Biochemist: What surface of the target does this nanobody cover? The target is a bacterial DUF493 domain-containing protein.

Target sequence: MEHRPAIDYPCLWLYKVIGCGEEELLAAISEILGETPYTLSHSNTSRSGKYLSLNLEVMVSSEEARNSFFATLREHSAVKMVL

Starting nanobody: EVQLVESGGGVVQPGGSLRLSCAASGFTDSIKAMYWYRQAAGIERELIASISRSGSTKYVDSVKGRFTISRDNSENTMYLQMNSLRAEDTGLYYCTALVAYDSGSSTTYRGYWGQGTLVTVSS

Predicted complex (target, then binder):
Amino acid sequence: MEHRPAIDYPCLWLYKVIGCGEEELLAAISEILGETPYTLSHSNTSRSGKYLSLNLEVMVSSEEARNSFFATLREHSAVKMVL
Amino acid sequence: EVQLVESGGGVVQPGGSLRLSCAASGFTDSIKAMYWYRQAAGIERELIASISRSGSTKYVDSVKGRFTISRDNSENTMYLQMNSLRAEDTGLYYCTALVAYDSGSSTTYRGYWGQGTLVTVSS
């Protein structure tokens, strides 16, 4: 208990979402987030230029919501990796 | 802020056609892309078609050759022409928009959703 920092919810959470095509990533994030407001910005591209990384910021209401977004993003076919 | 209103849904026989419209209002100059989703009863929403500001289009395989997405930038309206309709096309159809906000040194995005228009394909 005292060895884990507590997270106060709601809070702004950052996901790094990595995939192969910008339009496909934008569509996937829009689908997953639905009506939830979010902010995307570009992050570093991969060394080969094959992968695109987007920073996704979203207000999460709880640990459950935070983990649900992570899992759903990771499972989407357009998404290669979520950090 | 962007508001989206879908229209054009209805009841049609298999093999028939419908044209859906999505009228966008508000700060529409920043719309980067628009999408059509559908949701059948008991199934998760499915992305079926997309169109970018430049006019690039994509479709899910199940609608390729039957559905055509288009966009009239002068009226801020997106369309979905649906031909050769099948029973499995029945569902609630949503339009969505991805809006880009440019702050000079970076761009941020926000998604907006309409409330949906019902399409029923039955004999």

Structural biologist: It covers a glutamate-rich helix, the neighbouring strand and the loop between them. Every structure and binding change here is computed, not measured. Numbering runs sequentially along each chain, without an antibody scheme. Each trial is compared with the template, the best design so far.

Biochemist: How does binding shift, if at all, with the CDR3 swap G111Q?

Structural biologist: It is predicted to shift upward, and this becomes the template. Glycine only grazes target Gly34 and Tyr38, whereas glutamine hydrogen-bonds to Tyr38. The nanobody also repositions: its Lys32 gains a salt bridge to target Glu22, while its Tyr37 and Ser52 hydrogen-bond to the target's Ser30 backbone and Glu23, respectively. The benefit may come from that whole rearrangement.

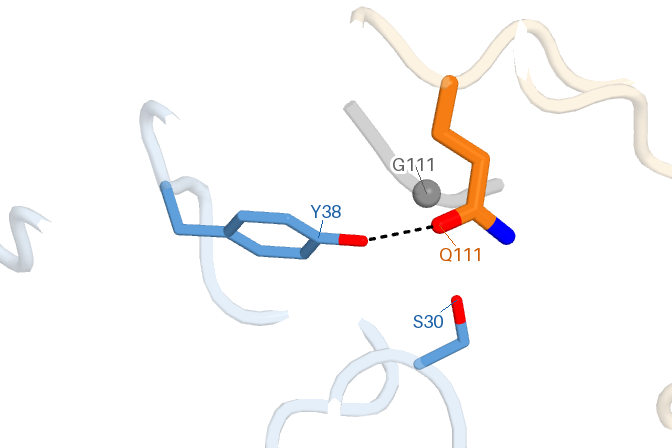
G111Q near target Ser30 and Tyr38, with the old side chain gray, the new one orange and target residues blue. Dashes in these pictures mark polar contacts in a single prediction; the text counts only contacts that most of the models share.

Biochemist: Does Y109K gain or lose affinity?

Structural biologist: It loses a great deal of predicted affinity. In CDR3, Tyr109 lies against target Leu26, Leu40 and His42, hydrogen-bonds to Glu22 and His42, and pairs backbones with Leu40. With lysine, no reliable binding arrangement emerges. A flexible, charged chain probably cannot replace a ring spanning helix and strand.

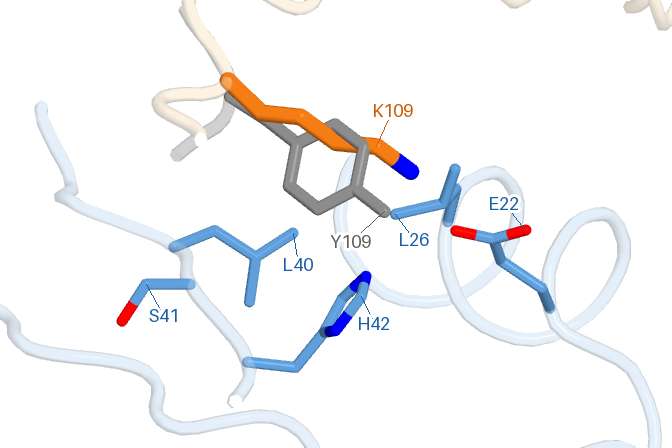
Y109K laid onto the template's pose, near target Glu22, Leu26, Leu40 and His42.

Biochemist: Can D102Q, T107N and Y109L together be regarded as beneficial?

Structural biologist: No, they are predicted to be severely detrimental. In the template, binder Asp102 and Thr107 hydrogen-bond to target Asn44, and Thr107 pairs backbones with target His42. The variant cannot be placed with confidence. Leucine lacks tyrosine's ring and hydroxyl, a plausible cause, though any of the three swaps could contribute.

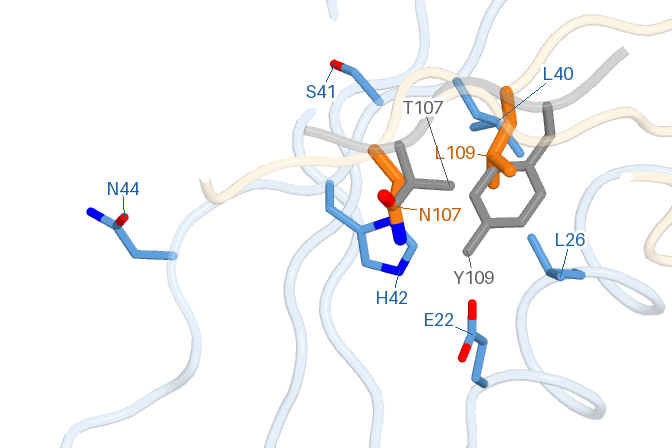
Y109L and T107N near target Leu26, Leu40, His42 and Asn44.

Biochemist: Would I regret ordering S56T, S105P and Q111G together?

Structural biologist: Probably; predicted binding gets worse. Binder Thr56 rests against target Glu23, but proline, lacking an amide hydrogen, gives up the backbone bond to target Asn44, and glycine drops the bond to target Tyr38. The nanobody moves and loses its salt bridge to target Glu22. Undoing the earlier swap may explain much of this.

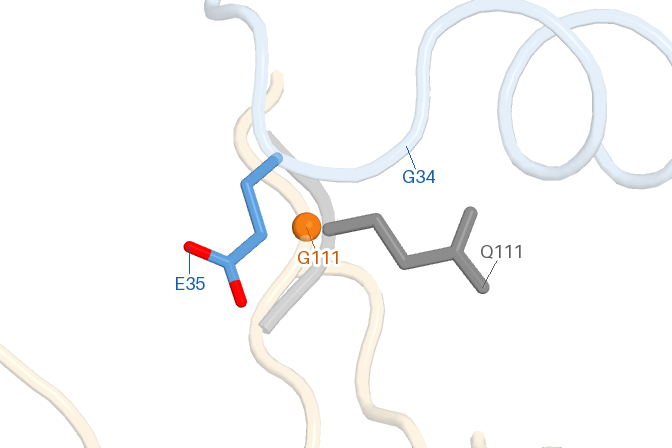
Q111G near target Gly34 and Glu35, with the old binder laid onto the new pose.

Biochemist: Your verdict on R53K: tighter, looser or the same?

Structural biologist: About the same, as modelled, so the template stays. This CDR2 arginine only brushes target Glu23, and lysine makes no lasting contact, so there seems little to lose.

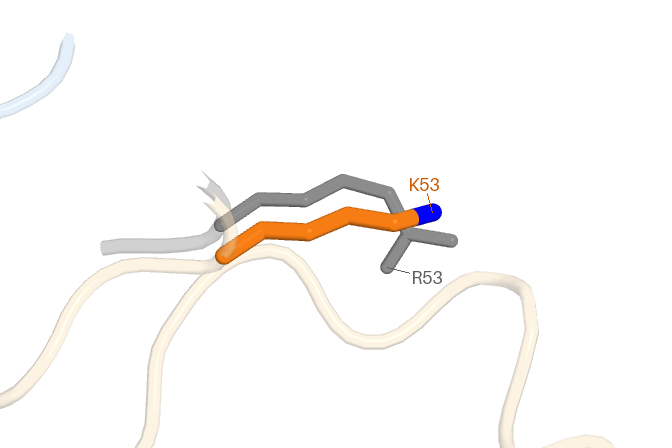
R53K, with no target residue close enough to draw.

Biochemist: How does binding shift with S54I, S106N and T107R?

Structural biologist: Sharply downward in the prediction. Binder Ser54 normally hydrogen-bonds to target Glu23, while Ser106 and Thr107 hold the target's His42 and Asn44 region. The variant finds no dependable placement. Isoleucine cannot supply serine's hydroxyl, and arginine may crowd the strand, but their effects aren't separable.

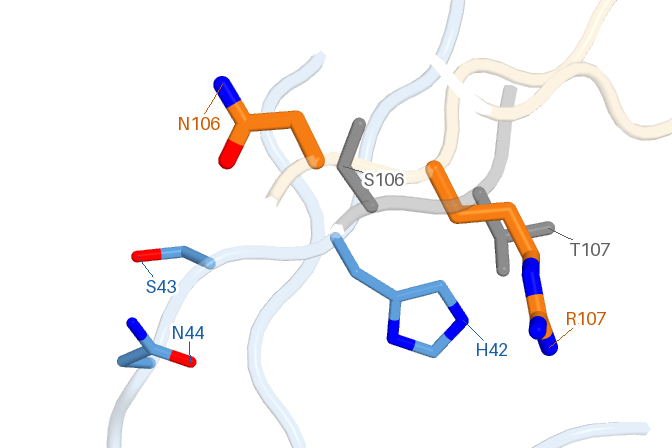
T107R and S106N near target His42, Ser43 and Asn44.

Biochemist: Does combining D102R, S105P and Q111N gain or lose affinity?

Structural biologist: It loses heavily in computed affinity. The original residues bond to target Asn44 and Tyr38, and the new complex is too uncertain to read. Proline may disrupt backbone pairing, and asparagine may fall short of glutamine's reach.

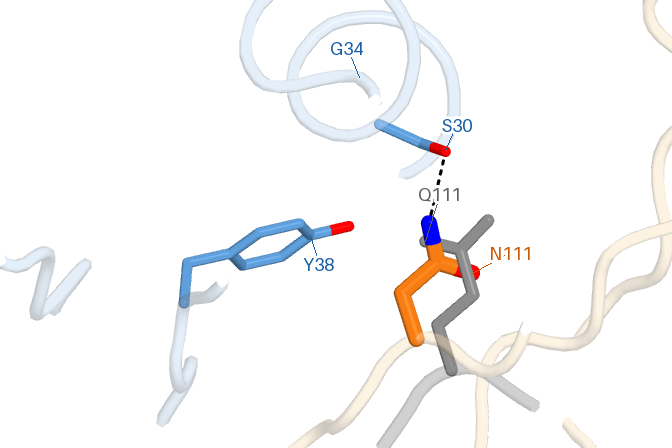
Q111N near target Ser30, Gly34 and Tyr38.

Biochemist: Is the trial with K58E, S106L and Y109N beneficial?

Structural biologist: No, it is expected to be very detrimental, with no trustworthy pose. Binder Lys58 has no stable contact in the template, and Ser106 makes a backbone hydrogen bond with target Asn44. Removing the Tyr109 ring from the target's leucines is the likeliest cause, though it isn't isolated here.

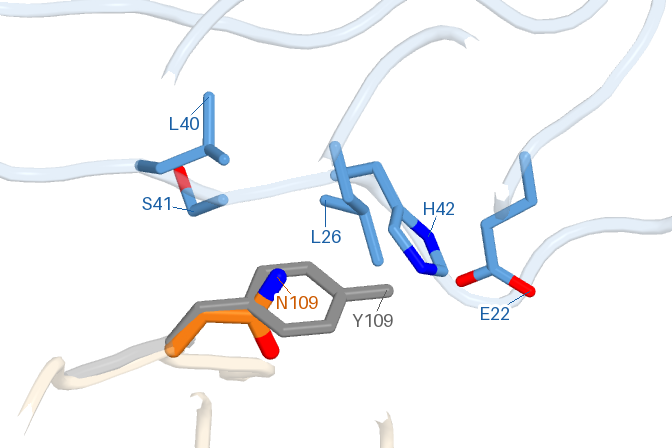
Y109N laid onto the template's pose, near target Leu26, Leu40 and His42.

Biochemist: Would I regret ordering Y35S, S56M and Y109E?

Structural biologist: Probably; modelled binding gets far worse, and the placement becomes uncertain. Binder Ser56 only skims target Glu23, but two contacting rings disappear: Tyr109, and Tyr35, which covers target Ala27 and Ser30. A new glutamate near target Glu22 might also be repelled.

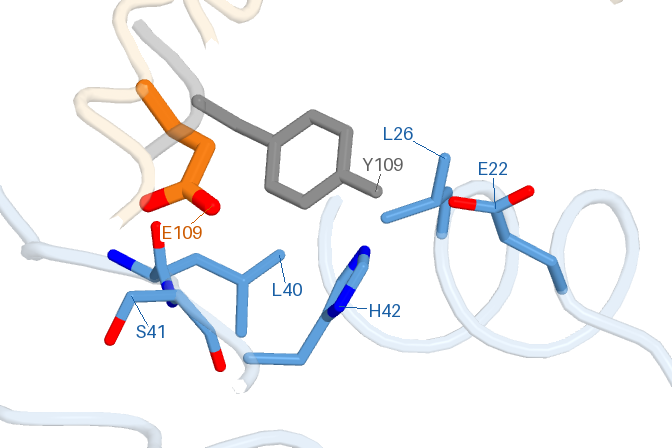
Y109E laid onto the template's pose, near target Glu22, Leu26 and His42.

Biochemist: And Y109T alone: tighter, looser or the same?

Structural biologist: Far looser by prediction, with no convincing pose. Threonine keeps a hydroxyl and suits strands, yet is probably too short to cover target Leu26 and Leu40 or reach Glu22 as tyrosine does.

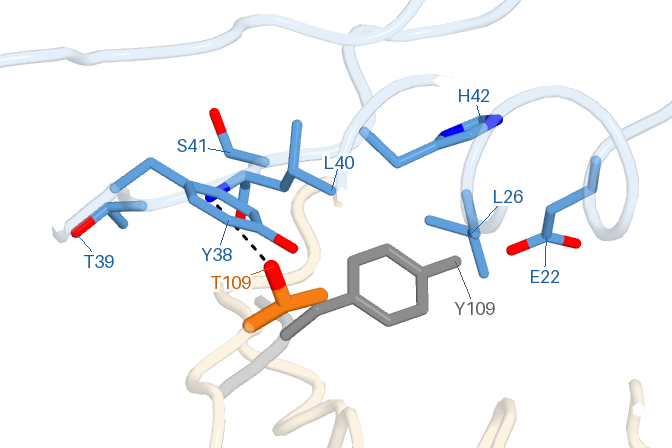
Y109T near target Glu22, Leu26, Leu40 and His42.

Biochemist: Does binding shift with the binder swaps S30D, K32P and D102Y?

Structural biologist: It hardly shifts in the prediction, so they aren't kept. Binder position 30 has no persistent contact either way. Proline loses the salt bridge to target Glu22, and tyrosine loses the bond to target Asn44. Binder Gln111 trades its hydrogen bond with target Tyr38 for packing. The contacts don't explain why these losses are tolerated.

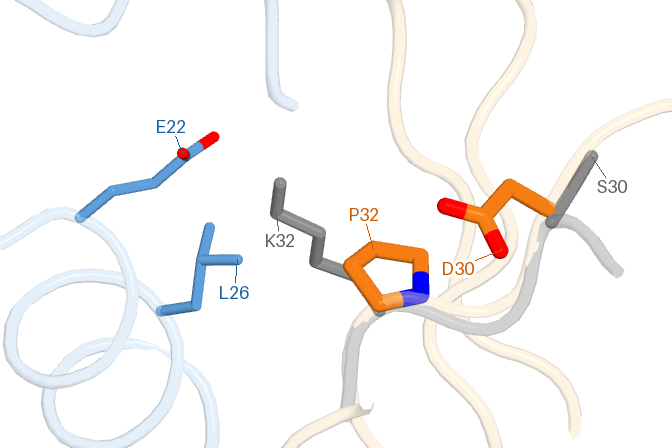
K32P and S30D near target Glu22 and Leu26.

Biochemist: Does S105L gain or lose affinity?

Structural biologist: Neither; predicted affinity is conserved, and the template stands. Serine and leucine both bond to target Asn44 backbone to backbone, which probably makes the side chain secondary.

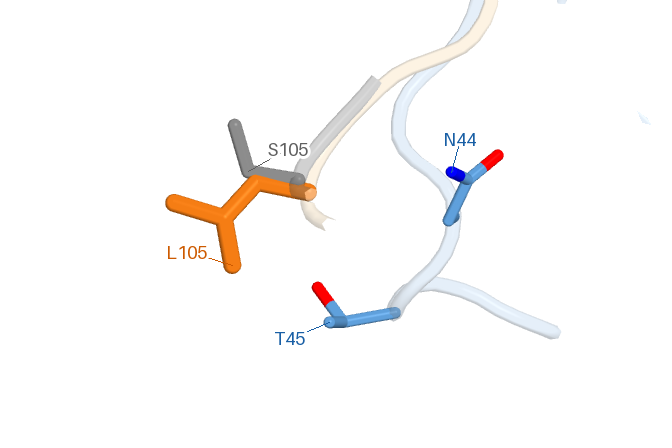
S105L near target Asn44 and Thr45.

Biochemist: Can S50W be regarded as beneficial?

Structural biologist: No, it is computed to be inconsequential and isn't kept. This CDR2 serine scarcely reaches target Ala27, while tryptophan lies against both Glu23 and Ala27. Extra contact alone apparently isn't enough.

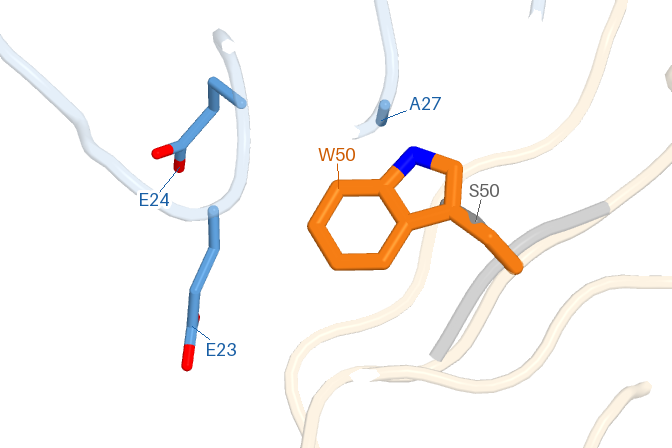
S50W near target Glu23, Glu24 and Ala27.

Biochemist: Is A33L a swap I'd regret ordering?

Structural biologist: No, it improves predicted binding and joins the template. The CDR1 alanine makes no consistent contact, whereas leucine reaches target Leu26 and Ala27, plausibly burying a nonpolar patch on the helix. Binder Tyr35 and Arg45 gain hydrogen bonds to target Ser30 and Glu35, respectively, although binder Gln111 loses its bond to target Tyr38.

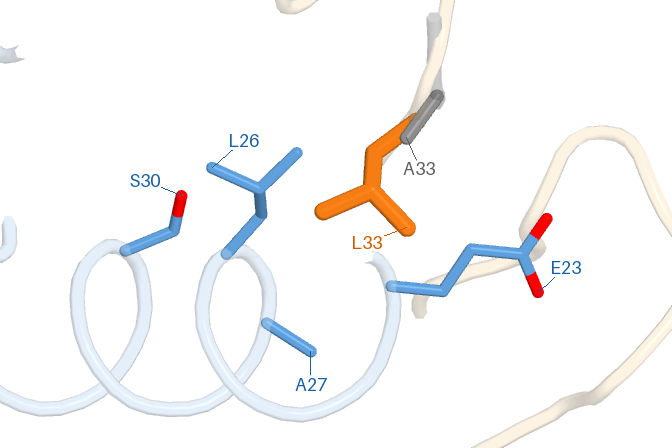
A33L near target Glu23, Leu26, Ala27 and Ser30.

Biochemist: What is the verdict on D29F, S56T and D102Y?

Structural biologist: Tighter, as modelled, and all three enter the template. Binder position 29 stays out of contact, Thr56 just grazes target Glu23, and Tyr102 gives up the bond to target Asn44. Elsewhere, binder Tyr35 settles against target Glu31, and binder Leu98 against target Tyr38. Removing two negative charges might suit this acidic surface, but the direct contacts don't explain the gain, and no single swap can take credit.

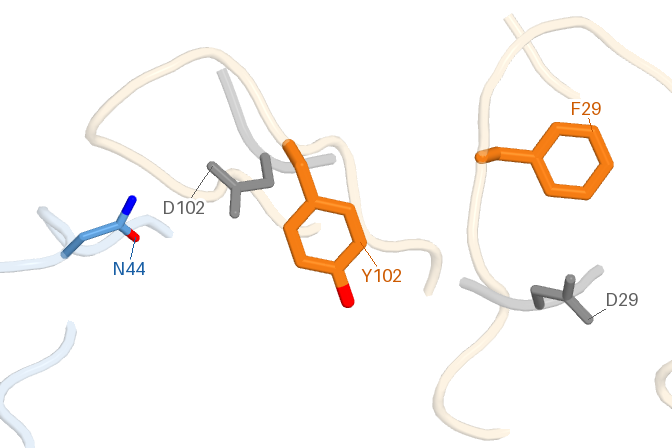
D102Y and D29F, shown with target Asn44.

Biochemist: How does binding shift with R110Q?

Structural biologist: It isn't predicted to shift appreciably, so arginine stays. Neither residue holds a regular target contact in this pose, despite sitting next to binder Tyr109.

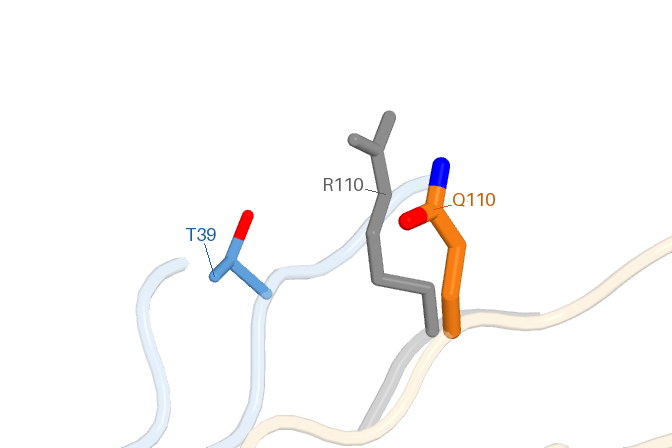
R110Q near target Thr39.

Biochemist: Does K32A gain or lose affinity?

Structural biologist: It loses a lot of predicted affinity and is dropped. Lysine forms a salt bridge with target Glu22 and leans on Leu26; alanine does neither. Binder Arg53 takes over the bridge without rescuing the design, and binder Leu33 slips off target Ala27. Since proline was tolerated here alongside other swaps in an earlier template, lysine's value probably depends on the surrounding loop and its packing.

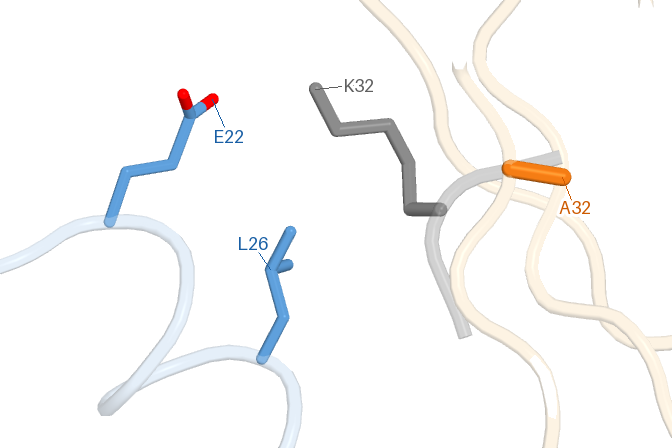
K32A near target Glu22 and Leu26.

Biochemist: Is S105I beneficial?

Structural biologist: No, it is predicted to be inconsequential, so serine stays. Like leucine, isoleucine preserves the backbone bond to target Asn44.

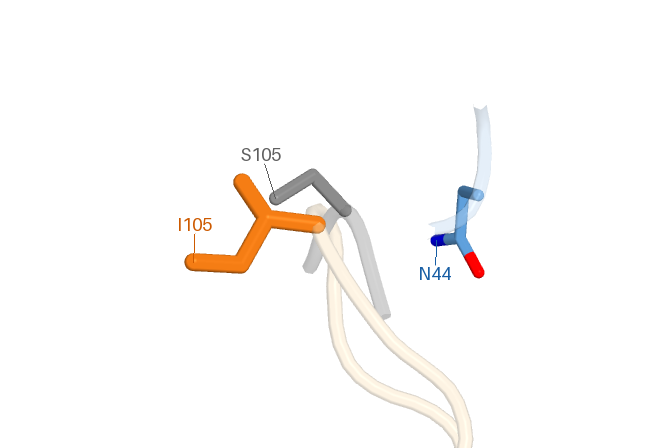
S105I near target Asn44.

Biochemist: Which design is best overall?

Structural biologist: The one carrying D29F, A33L, S56T, D102Y and G111Q. Its predicted binding is far better than the starting design's, with a confidently modelled interface.

Final sequence: EVQLVESGGGVVQPGGSLRLSCAASGFTFSIKLMYWYRQAAGIERELIASISRSGTTKYVDSVKGRFTISRDNSENTMYLQMNSLRAEDTGLYYCTALVAYYSGSSTTYRQYWGQGTLVTVSS

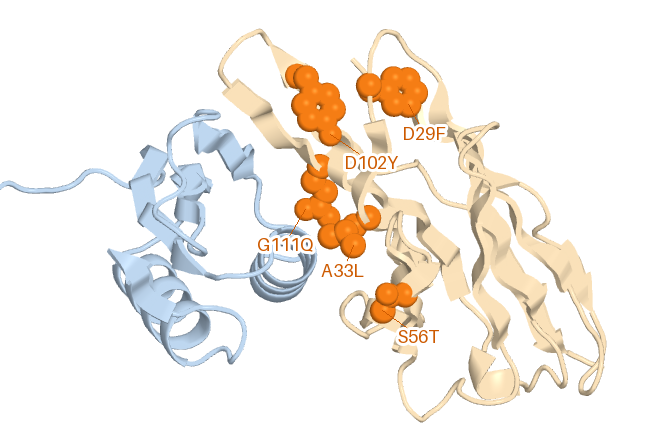
The final complex, with the target pale blue, the binder pale orange and side chains that differ from the start as orange spheres.

Biochemist: So what does this target want from a binder?

Structural biologist: The predictions favor tyrosine at binder position 109, spanning target Leu26, Leu40 and His42, and glutamine at 111, beside target Tyr38. Along the helix, they favor leucine at 33 against target Leu26 and Ala27 and, in that setting, lysine at 32 facing target Glu22. The remaining acidic contacts get polar or positive partners, although no single swap tests these: binder Ser52 and Ser54 meet target Glu23, binder Lys58 meets target Glu31, and binder Arg45 meets target Glu35.

They also favor CDR3 backbone pairing with target Leu40, His42 and Asn44. Binder position 105 accepts serine, leucine or isoleucine, but proline appears only in losing combinations. Avoid replacing binder Tyr109 or trimming Lys32 to alanine, and expect little from added bulk at binder position 50.